# Mutating a nanobody against Lsm3

The target is U6 snRNA-associated Sm-like protein Lsm3 from Anaeramoeba flamelloides.

Target sequence: MTFNQPLDLVGLCLGEEVLVKLRGNREVQGILTSYDEHTNLLITKAKETAISVTVDPNTNEEIEERTTRSIPSLFVRGDLVIIIAPPKVKQM

Starting nanobody, numbered sequentially along the chain: QVQLQESGGGLVQAGGSLRLSCAASGTINSYSFMGWYRQAPGKEREFVATIGYNGRTLYADSVKGRFTISRDNAKNTVYLQMNSLKPEDTAVYYCAVTLFLVISDNELYLYWGQGTQVTVSS

Here is the predicted structure of the unmutated complex.
Amino acid sequence: MTFNQPLDLVGLCLGEEVLVKLRGNREVQGILTSYDEHTNLLITKAKETAISVTVDPNTNEEIEERTTRSIPSLFVRGDLVIIIAPPKVKQM
Amino acid sequence: QVQLQESGGGLVQAGGSLRLSCAASGTINSYSFMGWYRQAPGKEREFVATIGYNGRTLYADSVKGRFTISRDNAKNTVYLQMNSLKPEDTAVYYCAVTLFLVISDNELYLYWGQGTQVTVSS
Repeated sequence: MTFNQPLDLVGLCLGEEVLVKLRGNREVQGILTSYDEHTNLLITKAKETAISVTVDPNTNEEIEERTTRSIPSLFVRGDLVIIIAPPKVKQM
Repeated sequence: QVQLQESGGGLVQAGGSLRLSCAASGTINSYSFMGWYRQAPGKEREFVATIGYNGRTLYADSVKGRFTISRDNAKNTVYLQMNSLKPEDTAVYYCAVTLFLVISDNELYLYWGQGTQVTVSS
């Protein structure tokens, strides 16, 4: 089958806000300012969210904690990128 | 899940026009990529056009200047206006949607419609 590669569609997101899921339970939301053939990204006005999971010793339930930081200009290595998506997903 | 319903295919003379429509329903993201692919007999399915969540478009070289993709977000519908049709455009045209780009797999994961036949006679 002949399809576009995901990289062919990344260019359609240039200059727009994106949500990027990264390895290591991290997400970045910001403006996709540039990218290259290896999916290295430059994200401006970035908000990075780190997600950590701990186990509550009293209930043995998983506790999810989110820590967010703002980064004016963030370089993201392409090998860390799992998903590029719109910042909000609406049910139609 | 996502359900896609194409319409607008048919028989047309070379030089003529057709407009394809594809209505999407289910759990579809109005910000996702919607597009058209086609498959002629004995050939691989190939890209035709896509329109992104911000309205930007990408066209295969073979259709640039002749085909126009558009979307109506209120109706969750994507359109393909096909002008100056040639016999080489004869194919089954498939509507396709992806909700997000899975970079780590380097593959597009597409929901597909059933296809609509376009036949261009000389």

All structures and binding outcomes here come from computation, not experiment.

## Round 1: Y53S

Q: In CDR2, Tyr53 rests on target Pro86 and hydrogen-bonds to the backbone of target Glu17. What does serine do?

A: The mutant is less likely to bind, by the model. Ser53 only grazes target Glu16 and is probably too short to replace tyrosine's contacts. The starting nanobody remains the working design.

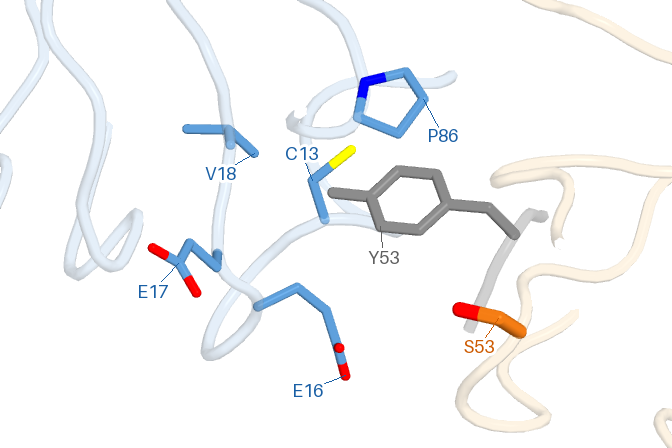
Y53S near target Glu16, Glu17 and Pro86, with the old side chain gray, the new one orange and target residues blue. Only one of the repeated predictions is pictured each time, with dashes for its possible hydrogen bonds; the text counts only contacts that most of the models share.

## Round 2: E107R

Q: Glu107 in CDR3 brushes target Pro6. Does reversing its charge matter?

A: The predicted effect is neutral, and Glu107 stays. Arginine makes the same faint contact, suggesting a peripheral position.

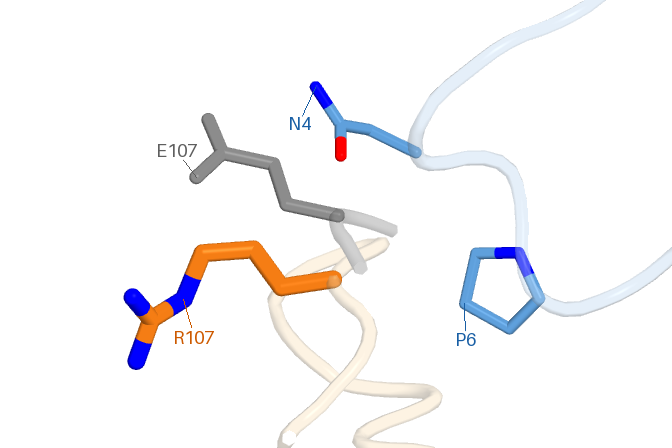
E107R beside target Asn4 and Pro6.

## Round 3: S30Y

Q: Ser30 in CDR1 lightly touches target Lys90. What follows from an aromatic ring here?

A: Binding is about as likely, by the model, so serine remains. Tyr30 finds no lasting partner, which may explain the indifference.

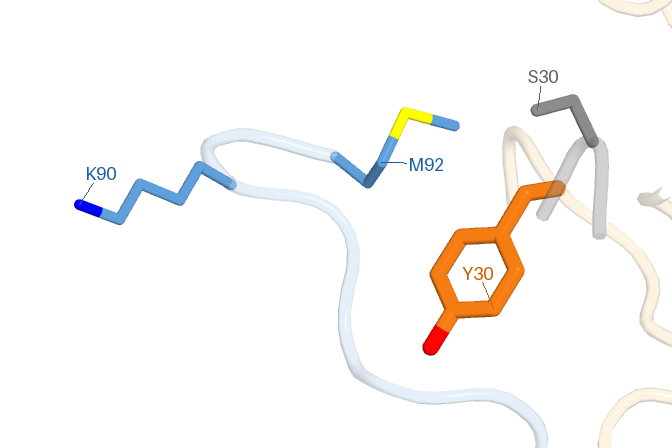
S30Y with target Lys90 and Met92.

## Round 4: S30D and N106R

Q: Ser30 grazes target Lys90, and CDR3's Asn106 grazes target Gln5 and Pro6. What if both become charged?

A: The predicted effect is negative, and the pair is dropped. Asp30 has no stable contact, while Arg106 stays marginal. Binder Leu108 leaves target Gln5, but the framework gains hydrogen bonds, so the cause is unclear.

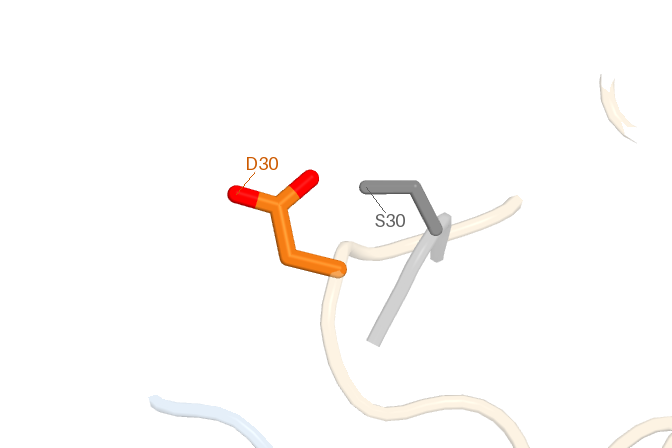
S30D, with the old binder overlaid on the new pose.

## Round 5: I103Q and S104Y

Q: In CDR3, Ile103 packs against target Thr39, Val81 and Ile84, and Ser104 against target Ile82. Both form backbone hydrogen bonds with that Ile82. How do glutamine and tyrosine fare?

A: This design is far less likely to bind, by the model, and is discarded. The pose shifts. Gln103 barely reaches target Ile82, and Tyr104 keeps only the backbone bond. A polar amide probably suits this largely hydrophobic patch poorly, though tyrosine may share the blame.

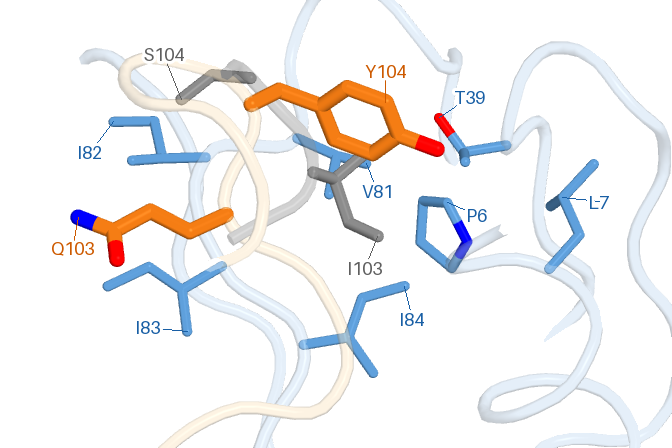
I103Q and S104Y near target Thr39, Val81, Ile82 and Ile84.

## Round 6: L58Y and E107H

Q: CDR2's Leu58 skims target Asp8 and Leu12, while Glu107 skims target Pro6. What happens with rings at both?

A: The predicted effect is strongly negative, and neither is kept. The nanobody cannot be placed reliably, so contacts offer no explanation.

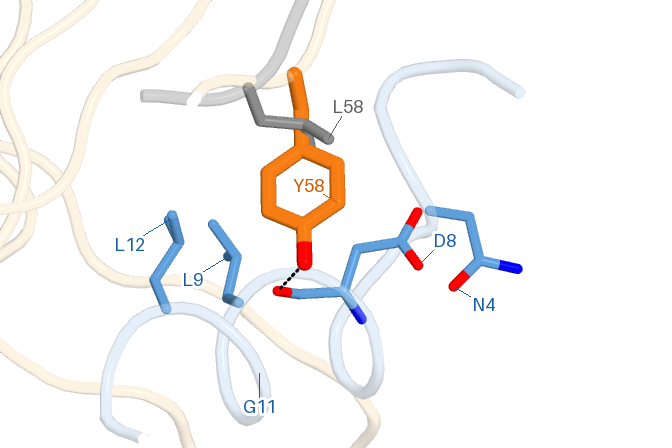
L58Y with target Asp8, Leu9 and Leu12.

## Round 7: N29S and L101I

Q: CDR1's Asn29 brushes target Lys90 and Met92. CDR3's Leu101 sits on target Leu9 and Val10 and pairs backbones with target Ile84. What do these conservative mutations do?

A: They make binding less likely, by the model, and are dropped. Ser29 has no steady partner. Ile101 retains leucine's contacts and adds target Pro6, while binder Leu108 loses target Gln5. These mixed changes leave the reason open.

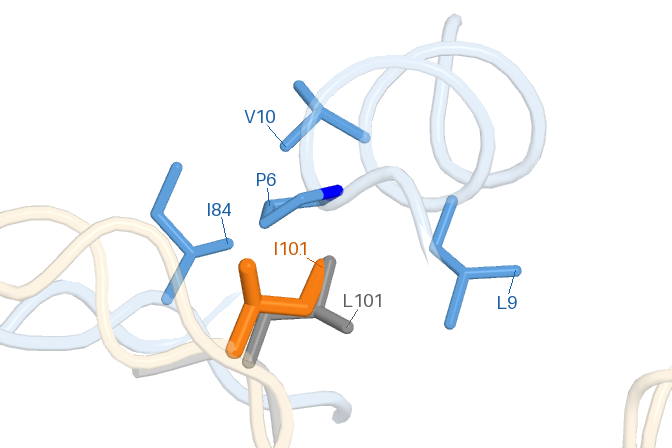
L101I among target Pro6, Leu9, Val10 and Ile84.

## Round 8: T50L and R56K

Q: In CDR2, Thr50 grazes target Leu9 and Leu12. Arg56 lies against target Leu12 and Leu14 and hydrogen-bonds to the target backbone at Gly11 and Leu14. How do leucine and lysine compare?

A: The predicted effect is negative, so the working design stands. Leu50 packs against target Leu9, but Lys56 loses the bond to target Gly11 and the packing on target Leu14. Arginine's branched tip may bridge backbone carbonyls better, although neither mutation is tested alone.

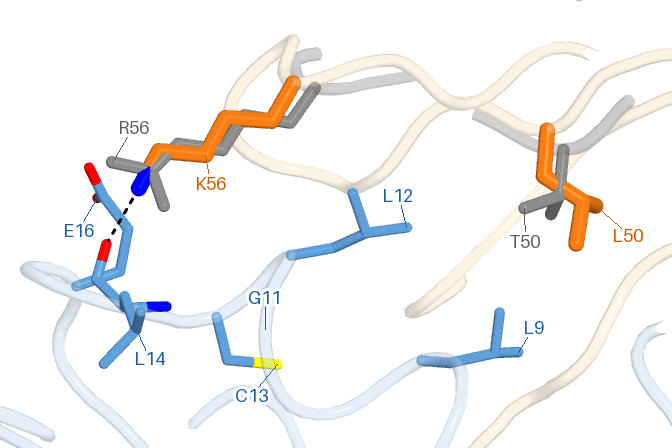
T50L and R56K near target Leu9, Gly11, Leu12 and Leu14.

## Round 9: Y31R and S32A

Q: Neither Tyr31 nor Ser32 in CDR1 touches the target consistently. What comes of arginine and alanine?

A: The mutant is more likely to bind, by the model, and becomes the working design. Arg31 forms a salt bridge with target Glu16 and rests on target Pro87, while Ala32 brushes target Pro86. Binder Asn29 now engages both prolines. Together, the mutations seem to recruit CDR1 into the interface.

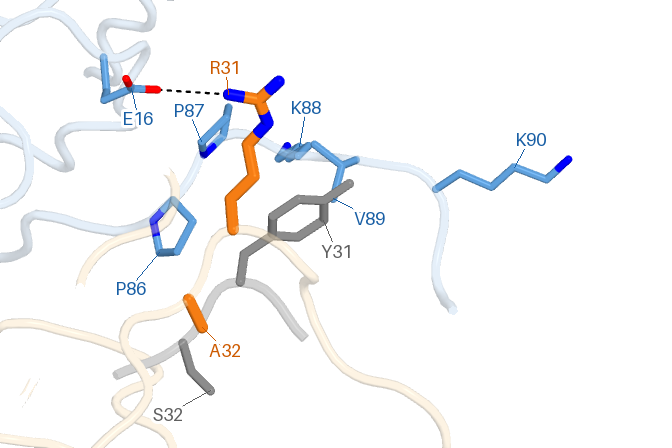
Y31R and S32A beside target Glu16, Pro86 and Pro87.

## Round 10: N54R

Q: CDR2's Asn54 packs against target Glu16 and hydrogen-bonds to it. What does arginine change?

A: The predicted effect is neutral, and the mutation is not adopted. Arg54 bonds with target Gly15 and Glu16, but binder Arg31 loses its salt bridge, perhaps offsetting the gain.

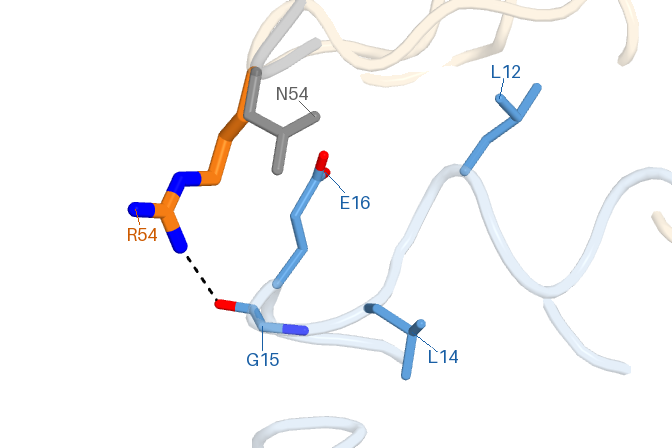
N54R near target Gly15 and Glu16.

## Round 11: T57D

Q: Thr57 in CDR2 just reaches target Leu12. Does an acid here matter?

A: Binding is no more or less likely, by the model, so threonine stays. Asp57 is equally marginal, probably too remote to count.

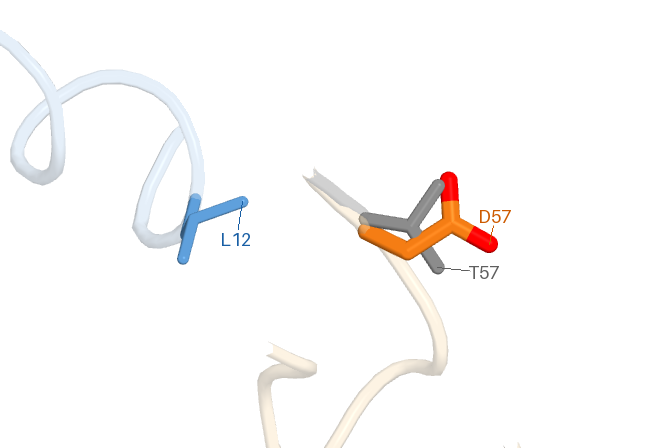
T57D beside target Leu12.

## Round 12: T57A and L99I

Q: Thr57 skims target Leu12, and CDR3's Leu99 skims target Ala85 and Pro86. How do alanine and isoleucine fare?

A: The predicted effect is negative, and both are rejected. Their light contacts persist, but binder Arg31 loses target Glu16 and Pro87, suggesting an indirect disturbance of CDR1.

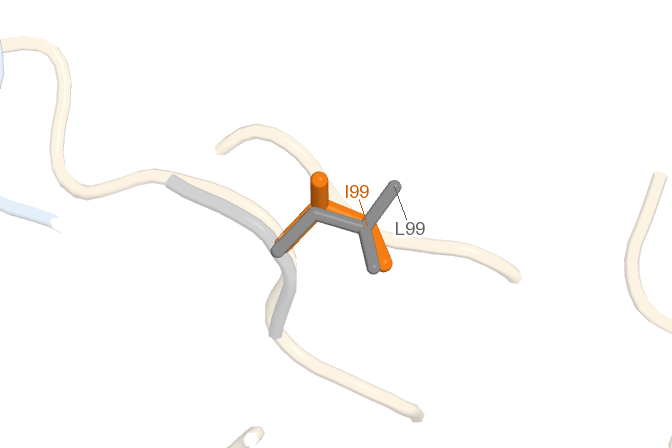
A close view of L99I.

## Round 13: I28F and N29D

Q: In CDR1, Ile28 brushes target Gln91 and Met92. Asn29 packs against target Pro86 and bonds to the target backbone at Pro87. What do phenylalanine and aspartate bring?

A: The predicted effect is neutral, and neither carries forward. Both touch the target only lightly, and binder Arg31 loses its salt bridge. The contacts do not explain why this costs so little.

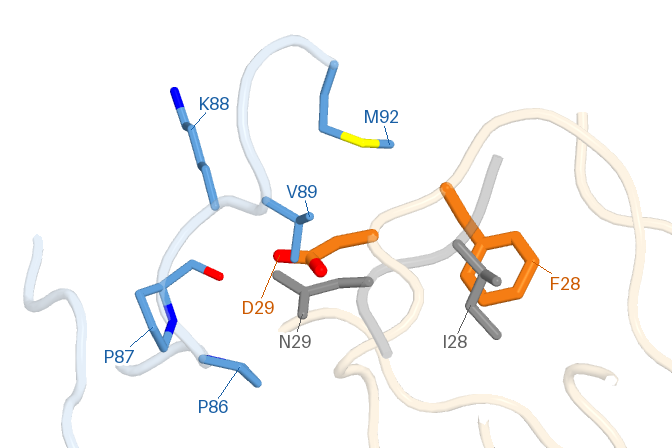
I28F and N29D with target Pro86, Pro87 and Met92.

## Round 14: N54G and V102D

Q: Asn54 hydrogen-bonds to target Glu16, while CDR3's Val102 grazes target Pro6, Ile82 and Ile83. What happens with glycine and aspartate?

A: Binding becomes more likely, by the model, and both join the working design. Gly54 only brushes target Glu16, and Asp102 keeps valine's faint contacts. Binder Arg56 gains packing on target Leu14, and binder Leu101 on target Pro6. The loops may settle better, but neither mutation can be credited alone.

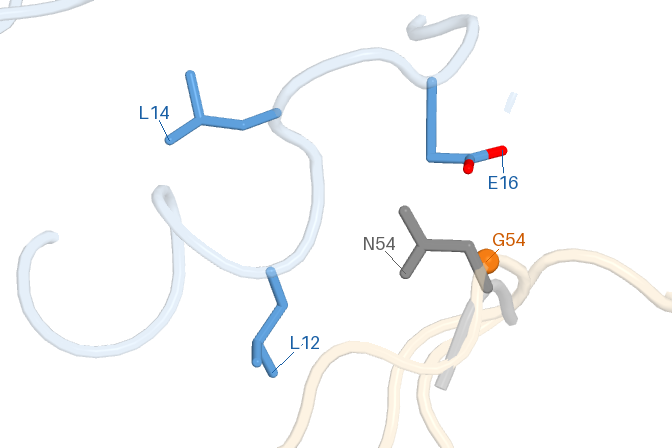
N54G near target Leu12, Leu14 and Glu16.

## Round 15: F100A

Q: CDR3's Phe100 lies against target Ile83 and Ala85. What does removing its ring do?

A: The predicted effect is positive, and Ala100 enters the working design. It merely skims target Ile83, Ile84 and Ala85, and no new packing accounts for the gain. Possibly the ring crowds this strand.

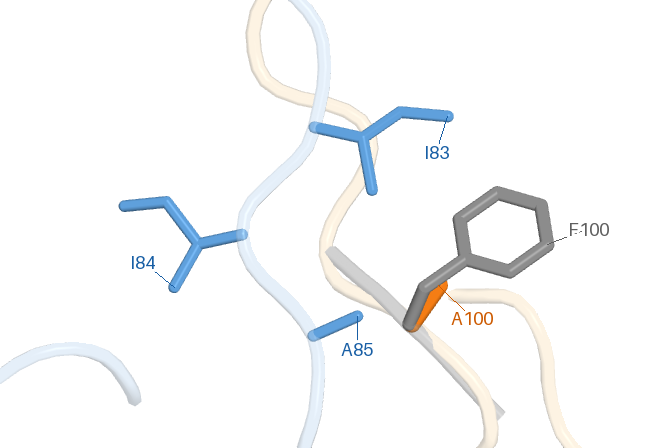
F100A beside target Ile83, Ile84 and Ala85.

## Round 16: D102G and I103A

Q: Asp102 grazes target Pro6, Ile82 and Ile83, while Ile103 covers target Thr39, Val81 and Ile84. What if both shrink?

A: The mutant is far less likely to bind, by the model, and is set aside. Gly102 barely meets target Ile82. Ala103 keeps its backbone bond but packs only against target Val81, and binder Ser104 loses its backbone bond. Lost hydrophobic bulk is a plausible cause, though glycine may also loosen the loop.

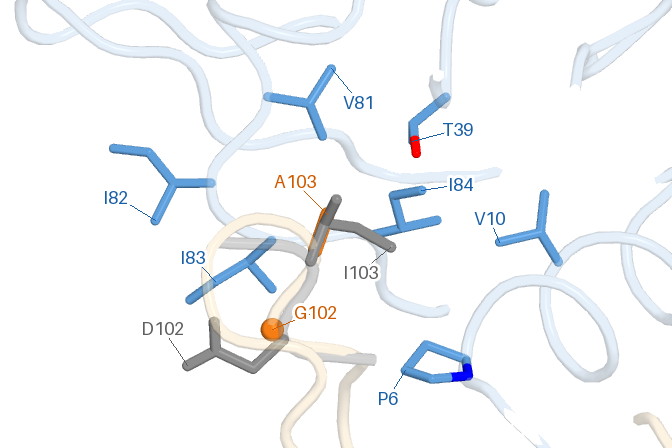
D102G and I103A near target Thr39, Val81, Ile82 and Ile84.

## Round 17: D102N and S104E

Q: Asp102 lightly touches target Pro6, Ile82 and Ile83, and Ser104 packs and pairs backbones with target Ile82. How do asparagine and glutamate compare?

A: The predicted effect is neutral, leaving the working design unchanged. Those contacts survive, and Glu104 adds a salt bridge to target Arg23. The cost of shedding water from the charges may cancel its benefit.

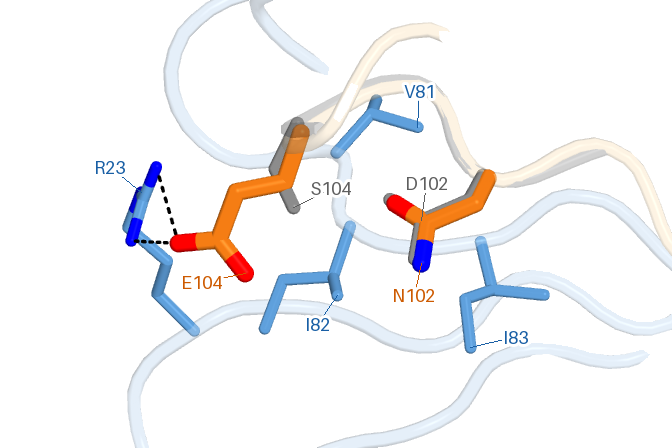
D102N and S104E with target Arg23, Ile82 and Ile83.

## Round 18: L58K

Q: Leu58 brushes target Asn4, Asp8, Leu9 and Leu12. What does lysine do here?

A: Binding is about equally likely, by the model, and leucine stays. Lys58 packs against target Phe3 and Asp8 without forming a salt bridge, apparently adding little.

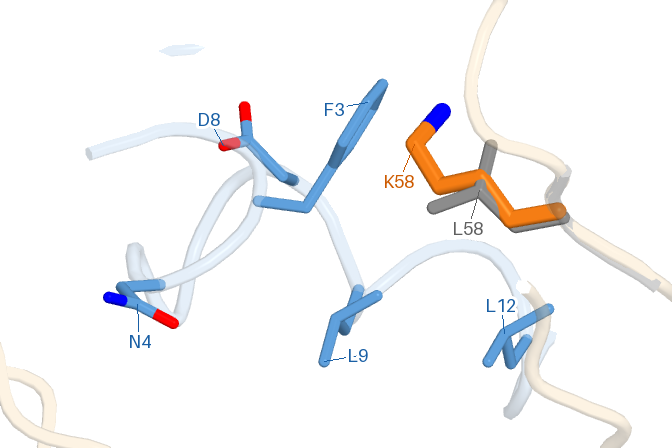
L58K near target Phe3, Asp8 and Leu12.

## Round 19: I103F

Q: Ile103 sits on target Thr39, Val81 and Ile84. How does phenylalanine fare?

A: The predicted effect is neutral, so isoleucine remains. Phe103 keeps those contacts and adds packing on target Pro6, Leu7, Val10 and Ile82. Binder Ser104 loses its hold on target Ile82, which may offset the wider coverage.

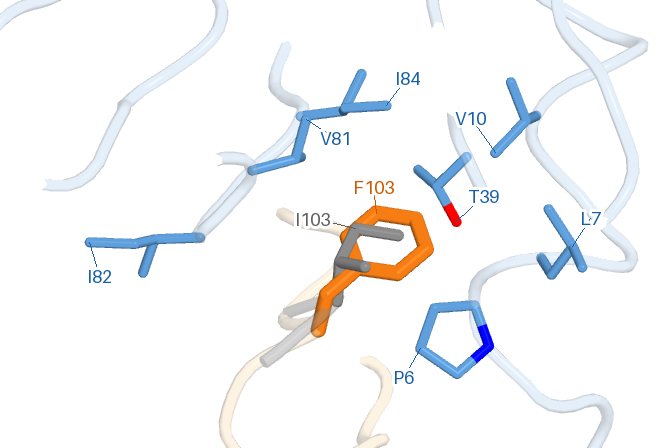
I103F among target Pro6, Leu7, Val10, Thr39, Val81 and Ile84.

## The final design

The best design carries Y31R, S32A, N54G, F100A and V102D. It is far more likely to bind than the starting nanobody, by the model, and its interface is predicted with confidence.

Final sequence: QVQLQESGGGLVQAGGSLRLSCAASGTINSRAFMGWYRQAPGKEREFVATIGYGGRTLYADSVKGRFTISRDNAKNTVYLQMNSLKPEDTAVYYCAVTLALDISDNELYLYWGQGTQVTVSS

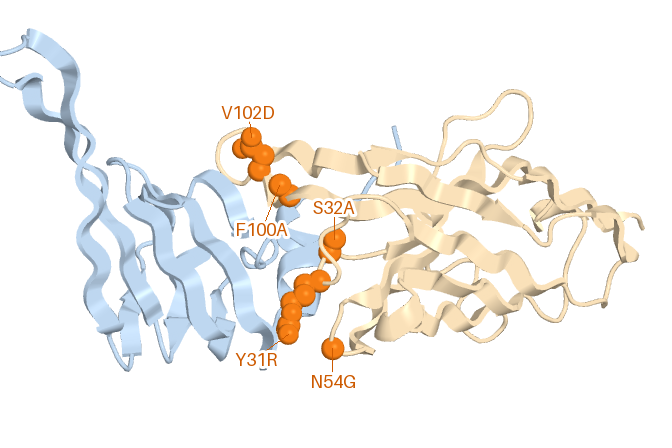
The final complex, with the target pale blue, the binder pale orange and mutated side chains as orange spheres.

## What this target wants

The predictions favor a CDR3 that pairs its backbone with target Ile82 and Ile84 through binder positions 101, 103 and 104. They favor keeping Leu101 against target Leu9 and Val10, a large hydrophobic residue at 103, and alanine over phenylalanine at 100.

Around this core, they favor binder Arg56 at target Leu12 and Leu14, Tyr53 over serine, Arg31 with Ala32 near target Pro86 and Pro87, and Gly54 together with Asp102. Binder Phe33 covers the target helix, and binder Tyr37, Leu110 and Trp112 surround target Phe3, although no mutation tests these positions.

The combinations to avoid most are those with large predicted losses: I103Q with S104Y, D102G with I103A, and L58Y with E107H. Extra contacts, even salt bridges, do not by themselves ensure better predicted binding.